Researcher: This site asks a binder to cover a sheet where aliphatic and aromatic side chains lie among charged ones, burying the greasy groups without stranding the charges. The target is 8054_t:CDS:1 from Ambispora, possibly a single domain of it.

Target sequence: MTVHTILLIQKTNSRSTRTWFDYSTVALATEAIIAMHEARLTEQYPNLSHINYSVDQLLSFIDEHQEFHALVYDQNLKAYMPRDRNWVKEKVVGHLRRNLQQQNSMELDQPTKEKL

Starting minibinder, 72 residues: MEILEEIETPNVKVKFGKDYVLFEYKNGEGFVVDEFMVRILKNLFKKFKKDENIPELLFSIFRGYEEWLKKR

Predicted structure:
Amino acid sequence: MTVHTILLIQKTNSRSTRTWFDYSTVALATEAIIAMHEARLTEQYPNLSHINYSVDQLLSFIDEHQEFHALVYDQNLKAYMPRDRNWVKEKVVGHLRRNLQQQNSMELDQPTKEKL
Amino acid sequence: MEILEEIETPNVKVKFGKDYVLFEYKNGEGFVVDEFMVRILKNLFKKFKKDENIPELLFSIFRGYEEWLKKR
Repeated sequence: MTVHTILLIQKTNSRSTRTWFDYSTVALATEAIIAMHEARLTEQYPNLSHINYSVDQLLSFIDEHQEFHALVYDQNLKAYMPRDRNWVKEKVVGHLRRNLQQQNSMELDQPTKEKL
Repeated sequence: MEILEEIETPNVKVKFGKDYVLFEYKNGEGFVVDEFMVRILKNLFKKFKKDENIPELLFSIFRGYEEWLKKR
């Protein structure tokens, strides 16, 4: 188990909206969070040929959830450490910054390219 | 309370029931887990390799969740 990441989400105040996912790495968890945001945008705007969004819109997607946090395995402690919403946001932003450096695409939201 | 499966290390014992999970330390402390965490723990129990310290891993997950609940 390298950096096993358990994502814990509650969409609304209702406990029936609680769900969880697990990923073998933090990077895979961040990719899944971004995919959740993009899937929601595709659902909201089904007639657009492509979707643009800012980092602020992605962070707002996370903040729209009542609960959004993770339990992350720490190999040194051999234990799962709770990571709050702000930690999750920082990992998602860092992932986008790395993707922008690897992908020369104007469609990755110009306002966020230099601010990451 | 019916125990269907039990695993342990020197420090902690995990008891699986039909609709619950119980953690017991050697010092007599015990913890019963809520329904949401029961589903998580039972699913992850199936995924962990047997060469891992499974009872302590499951307990660590539970404690991390409980710590988060206190802060919300």

Modeller: The binder meets that sheet mainly through two helices. All structures and binding changes here are computed predictions, not observations.

Researcher: Does changing binder Lys47 to Tyr, Trp68 to Lys and Arg72 to Ser improve binding?

Modeller: No, predicted binding is far worse than at the start. Originally, Lys47 forms a salt bridge with target Asp22 and Arg72 with target Glu67, while Trp68 lies against target Glu67 and His69, hydrogen-bonding to the latter. The mutant has no reliable pose. Losing both bridges and a large ring probably hurts, but their shares cannot be separated.

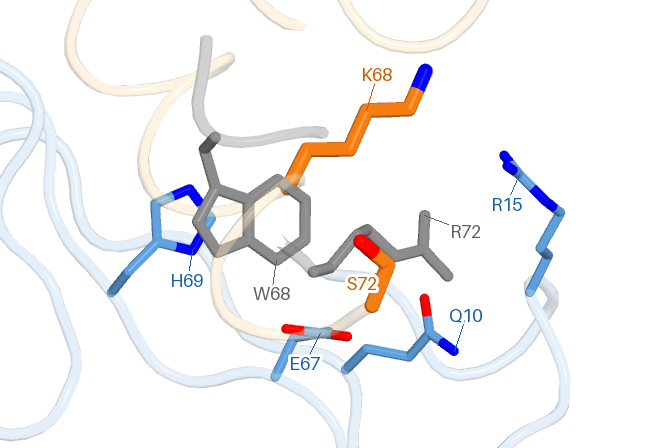
Trp68 to Lys and Arg72 to Ser on the earlier pose, with old side chains gray, new ones orange, and target residues including Glu67 and His69 blue. Dashes in these pictures mark polar contacts in a single prediction; the text counts only contacts that most of the models share.

Researcher: Describe the change in predicted affinity from binder Leu44 to Glu.

Modeller: It falls steeply, and no dependable complex emerges. Leu44, on the first helix, nestles among target His4, Ile6, Trp20 and Asp22. A carboxylate there would presumably be partly buried beside another negative charge.

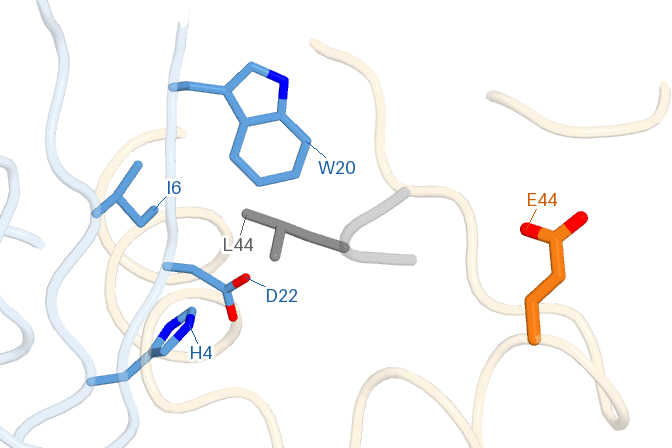
Leu44 to Glu on the earlier pose, with target His4, Ile6, Trp20 and Asp22.

Researcher: Tell me if binder Phe36 to Thr, Arg39 to Tyr and Glu67 to Val compromise binding.

Modeller: Yes, predicted binding is severely compromised, and the placement is uncertain. Phe36 covers target Leu8, Arg18, Thr19 and Trp20, Arg39 grazes target Trp20, and the binder's Glu67 rests on target Pro82. Losing the phenyl ring is a plausible cause, though it is not isolated.

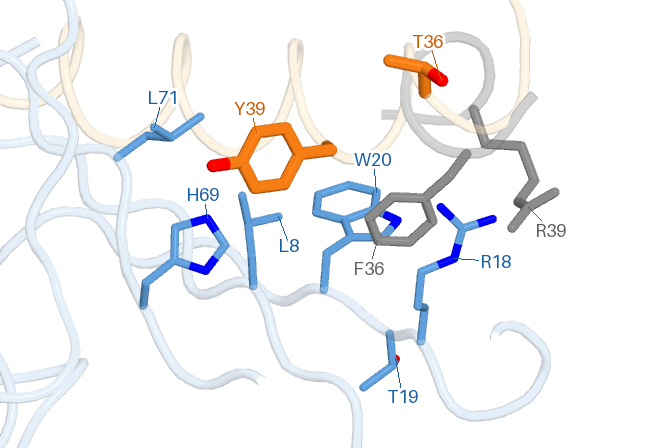
Phe36 to Thr and Arg39 to Tyr on the earlier pose, near target Leu8, Arg18 and Trp20.

Researcher: Can you say whether binder Phe36 to Trp improves affinity?

Modeller: Yes, predicted affinity improves. The larger ring on the first helix keeps target Leu8 and Arg18, leaves Trp20, and reaches Ile9 and His69. It also hydrogen-bonds to the backbone of target Thr19, which a phenyl ring cannot do. That reach and polar group likely explain the gain. This becomes the best design so far.

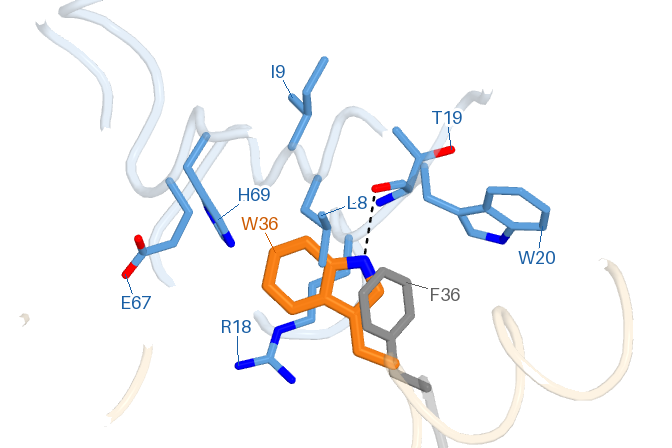
Phe36 to Trp among target Leu8, Ile9, Arg18, Thr19 and His69.

Researcher: On that design, what is the expected affinity change for binder Lys47 to Thr?

Modeller: A large decrease, with no trustworthy pose. Threonine is short and uncharged, so it cannot reproduce the salt bridge from the first helix to target Asp22. It also suits helices less well, which may contribute.

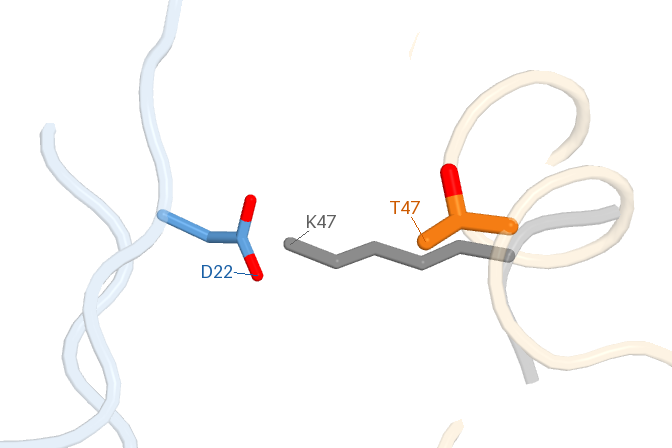
Lys47 to Thr on the earlier pose, beside target Asp22.

Researcher: I only have budget for improvements. Does combining binder Arg39 to Leu, Leu44 to Arg and Ile61 to Leu qualify?

Modeller: It doesn't; predicted binding drops sharply, and the mutant cannot be placed reliably. Beforehand, Arg39 only brushes target Arg18 and Trp20, while Ile61, on the second helix, sits against target Ile6 and Tyr80. Putting a long, charged arginine in Leu44's space by target Ile6 and Trp20 is a likely problem, but the other replacements may matter too.

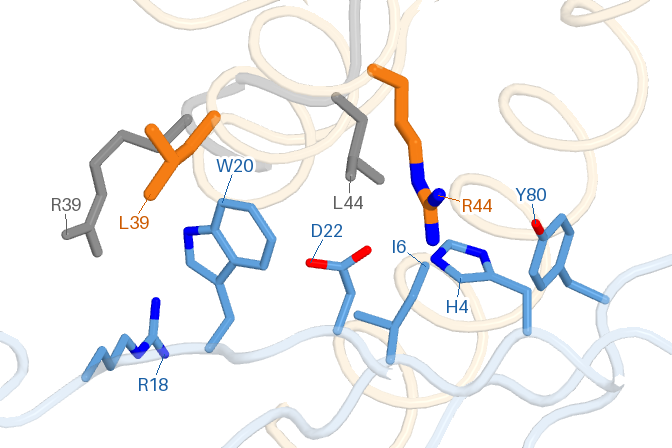
Leu44 to Arg and Arg39 to Leu on the earlier pose, near target Ile6, Arg18 and Trp20.

Researcher: Does binder Lys71 to Ser improve binding?

Modeller: No, it is predicted to be roughly neutral. Lys71, late in the second helix, hardly reaches target Pro82, and serine makes no lasting contact, so there seems little to lose. Lysine stays.

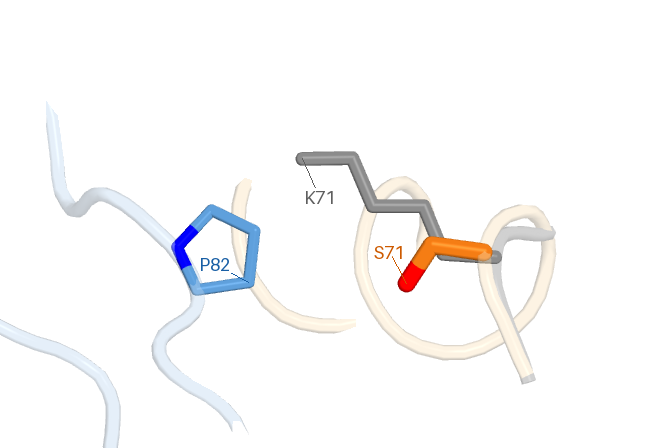
Lys71 to Ser near target Pro82.

Researcher: How does predicted affinity respond to binder Arg72 to Met?

Modeller: It falls a long way. The terminal arginine's salt bridge with target Glu67 gives way to a glancing contact, and binder Trp36 loses target His69. Binder Phe48 picks up target His4, apparently without compensating. Since methionine is also long, the missing charge is the likely cause.

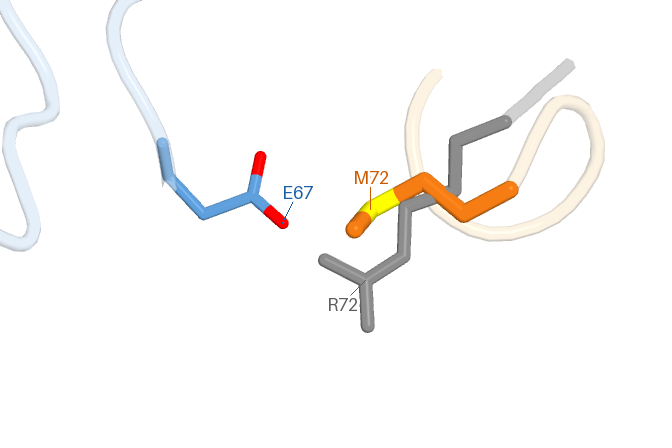
Arg72 to Met beside target Glu67.

Researcher: Tell me if binder Leu44 to Ala compromises binding.

Modeller: Yes, modelled binding is badly compromised, leaving no convincing pose. Alanine adds no charge and favors helices, so it is probably just too small to fill the space among target His4, Ile6, Trp20 and Asp22.

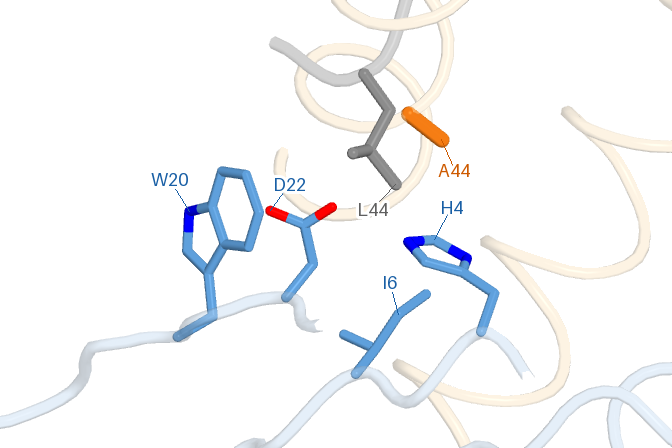
Leu44 to Ala on the earlier pose, with target His4, Ile6, Trp20 and Asp22.

Researcher: I want to know whether binder Ile40 to Val, Phe48 to Met and Gly64 to Ala improve affinity.

Modeller: Yes, computed affinity improves. On the second helix, Gly64 only skims target Leu71, Tyr80 and Pro82, whereas alanine settles against Tyr80 and Met81. Val40 keeps target Trp20 but gives up Leu8, and loop residue 48 loses its faint contacts with target His4 and Asp22. Binder Ser60 regains contact with target Ala79. The new methyl may fill a gap and steady the helix, but the gain belongs to the set. All three enter the best design so far.

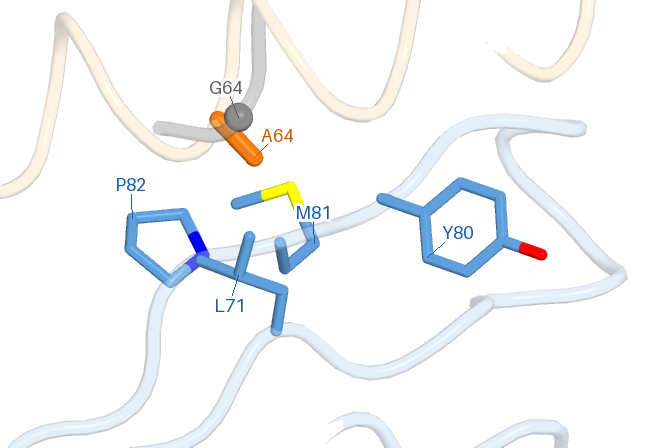
Gly64 to Ala with target Leu71, Tyr80, Met81 and Pro82.

Researcher: What affinity change is expected for binder Leu44 to Met?

Modeller: A large decrease. The binder shifts, and methionine holds none of leucine's contacts. Binder Asp34 loses a salt bridge to target Arg18, and binder Trp36 its hydrogen bond to target Thr19. Hydrophobicity alone seems insufficient here, so leucine's branched shape probably matters.

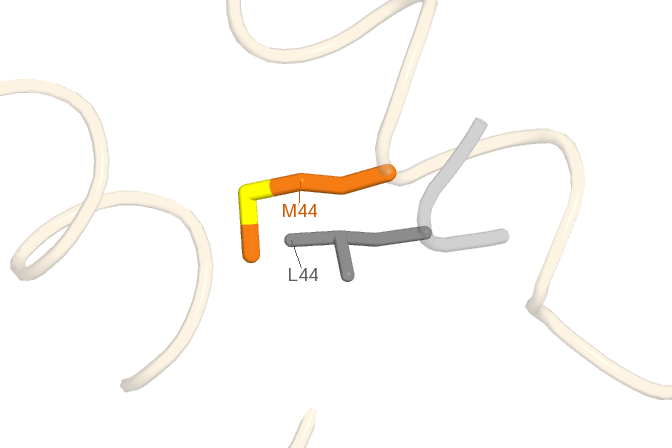
Leu44 to Met, with the old binder laid onto the new pose.

Researcher: Does a mutant with binder Ser60 to Gly, Ile61 to Tyr and Trp68 to Phe earn a place in my budget?

Modeller: It doesn't; predicted binding goes far down, with no settled pose. All three sit on the second helix. Ser60 touches target Ala79 and hydrogen-bonds to the Tyr80 backbone, Ile61 meets target Ile6 and Tyr80, and Trp68 spans target Glu67, His69 and Pro82. Glycine may loosen the helix, tyrosine may crowd the interface, and phenylalanine may cover too little.

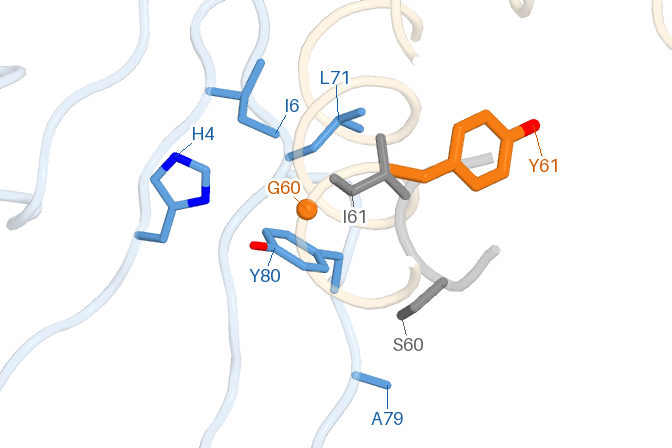
Ile61 to Tyr and Ser60 to Gly on the earlier pose, near target Ile6, Ala79 and Tyr80.

Researcher: Does binder Leu22 to Ile together with Leu44 to Met improve binding?

Modeller: No, it makes predicted binding far worse and leaves the pose unresolved. Leu22 lies in a binder strand without steady target contact. Methionine at 44 is damaging alone, so disturbed packing around target Ile6 and Trp20 is the simplest reading.

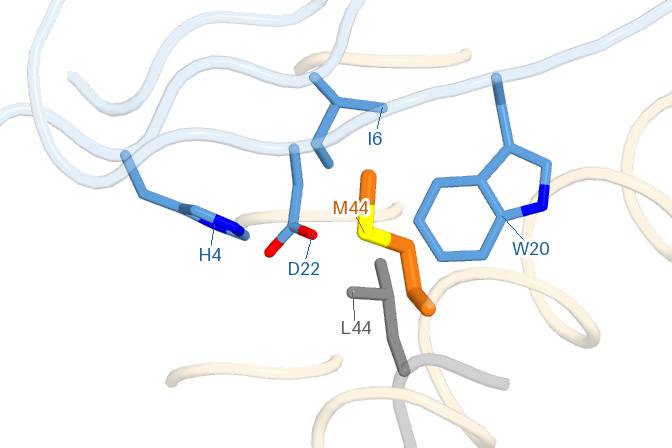
Leu44 to Met on the earlier pose, with target His4, Ile6, Trp20 and Asp22.

Researcher: Describe what binder Arg39 to Glu does to predicted affinity.

Modeller: It falls. Arginine, on the first helix, lightly touches target Arg18 and Trp20. Glutamate lies more fully against that tryptophan, and binder Met37 gains target Leu8, but binder Trp36 loses its hydrogen bond to target Thr19. That loss may outweigh the added packing.

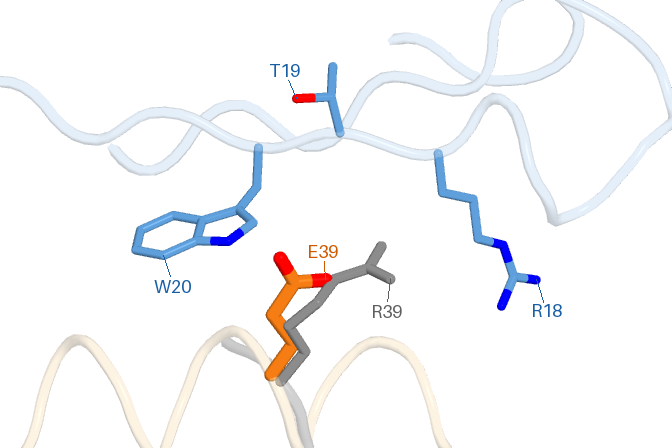
Arg39 to Glu near target Arg18, Thr19 and Trp20.

Researcher: Tell me if binder Glu6 to Ile and Asn43 to Gly compromise binding.

Modeller: They don't; they strengthen predicted binding. Binder position 6, in a strand, has no steady target contact either way, and glycine on the first helix retains only a trace of Asn43's contact with target Trp20. Binder Trp36 gains target Glu67, while binder Asp34 loses its bridge to target Arg18 and binder Ser60 leaves target Ala79. These contacts don't clearly explain the gain. Both replacements join the best design so far.

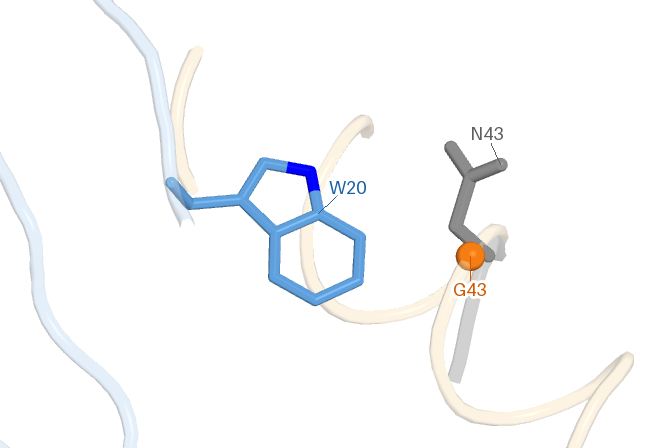
Asn43 to Gly beside target Trp20.

Researcher: Can you say whether binder Tyr20 to Phe, Arg39 to Glu and Asp51 to Glu improve affinity?

Modeller: No, predicted affinity is steady, and none is kept. Binder loop positions 20 and 51 make no lasting target contact before or after. Arg39 by now rests on target Arg18 and hydrogen-bonds to its backbone, whereas glutamate merely grazes target Trp20. Binder Leu44 also loses target His4. The contacts don't show why glutamate is tolerated this time; the changed background or the accompanying replacements may be responsible.

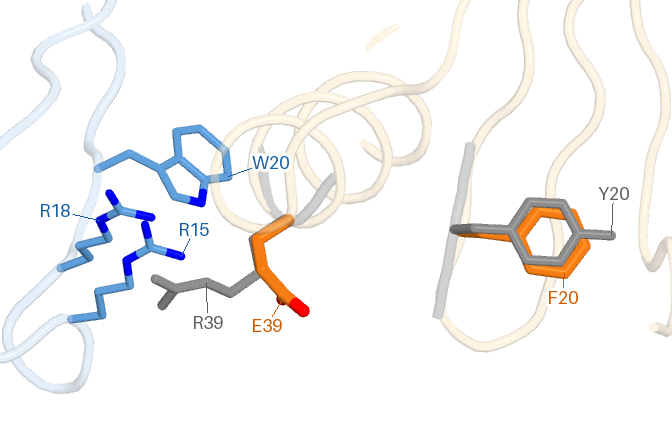
Arg39 to Glu and Tyr20 to Phe, with target Arg15, Arg18 and Trp20.

Researcher: What is the expected affinity change for binder Leu57 to Phe with Ser60 to Met?

Modeller: A large decrease. Leu57 lightly contacts target Tyr73 and Tyr80, and Ser60 hydrogen-bonds to the backbone of that Tyr80. Neither new residue holds a contact. The pose moves, separating binder Leu44 from target His4 and Ile6, and binder Ala64 from target Met81. Extra bulk and the missing hydroxyl may together unseat the second helix.

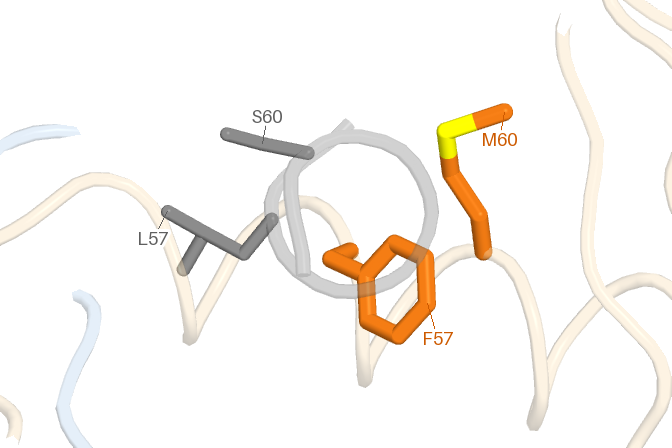
Ser60 to Met and Leu57 to Phe, with the old binder laid onto the new pose.

Researcher: If I pay only for better binding, does binder Ile61 to Val with Glu67 to Phe qualify?

Modeller: It doesn't; predicted binding goes down. Val61 still meets target Ile6 and Tyr80, and Phe67 keeps target Pro82. Binder Ser60 regains target Ala79, while binder Leu44 loses target His4. Valine may fill the space less well, but such similar contacts leave the cause unclear.

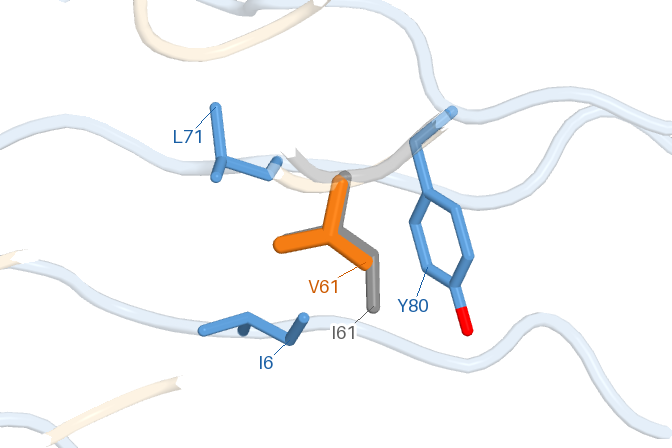
Ile61 to Val with target Ile6, Leu71 and Tyr80.

Researcher: Which design is best overall?

Modeller: The one carrying binder Glu6 to Ile, Phe36 to Trp, Ile40 to Val, Asn43 to Gly, Phe48 to Met and Gly64 to Ala. It is predicted to bind far better than the start, and its interface is modelled with confidence.

Final sequence: MEILEIIETPNVKVKFGKDYVLFEYKNGEGFVVDEWMVRVLKGLFKKMKKDENIPELLFSIFRAYEEWLKKR

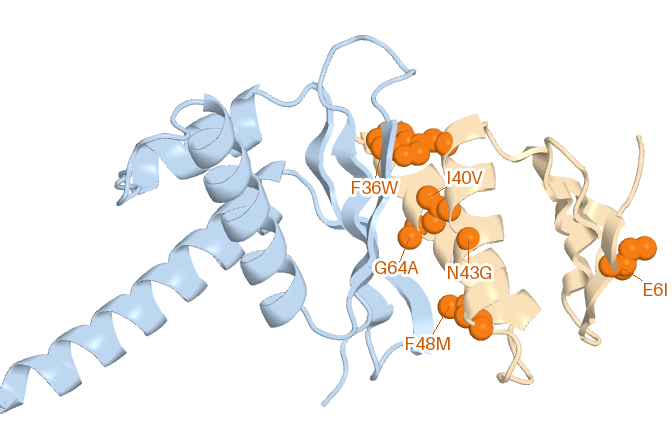
The final complex, with the target pale blue, the binder pale orange and side chains that differ from the start as orange spheres.

Researcher: What does this target want from a binder?

Modeller: On the binder's first helix, the predictions favor tryptophan at 36, spreading over target Leu8, Ile9, Arg18 and His69 while bonding to the Thr19 backbone. They favor leucine at 44, against target Ile6 and Trp20, where smaller, acidic and unbranched replacements each fare much worse. They also favor positive side chains at binder 47 and 72, paired with target Asp22 and Glu67 respectively.

On the second helix, the evidence comes from combined replacements and is less certain. It favors serine at 60 for the backbone of target Tyr80, isoleucine at 61 and alanine at 64 for close packing around that residue, and tryptophan at 68 over target Glu67 and His69. The predictions argue against removing the charge at binder 47 or 72, reshaping Leu44, or loading binder positions 57, 60 and 61 with bulkier side chains.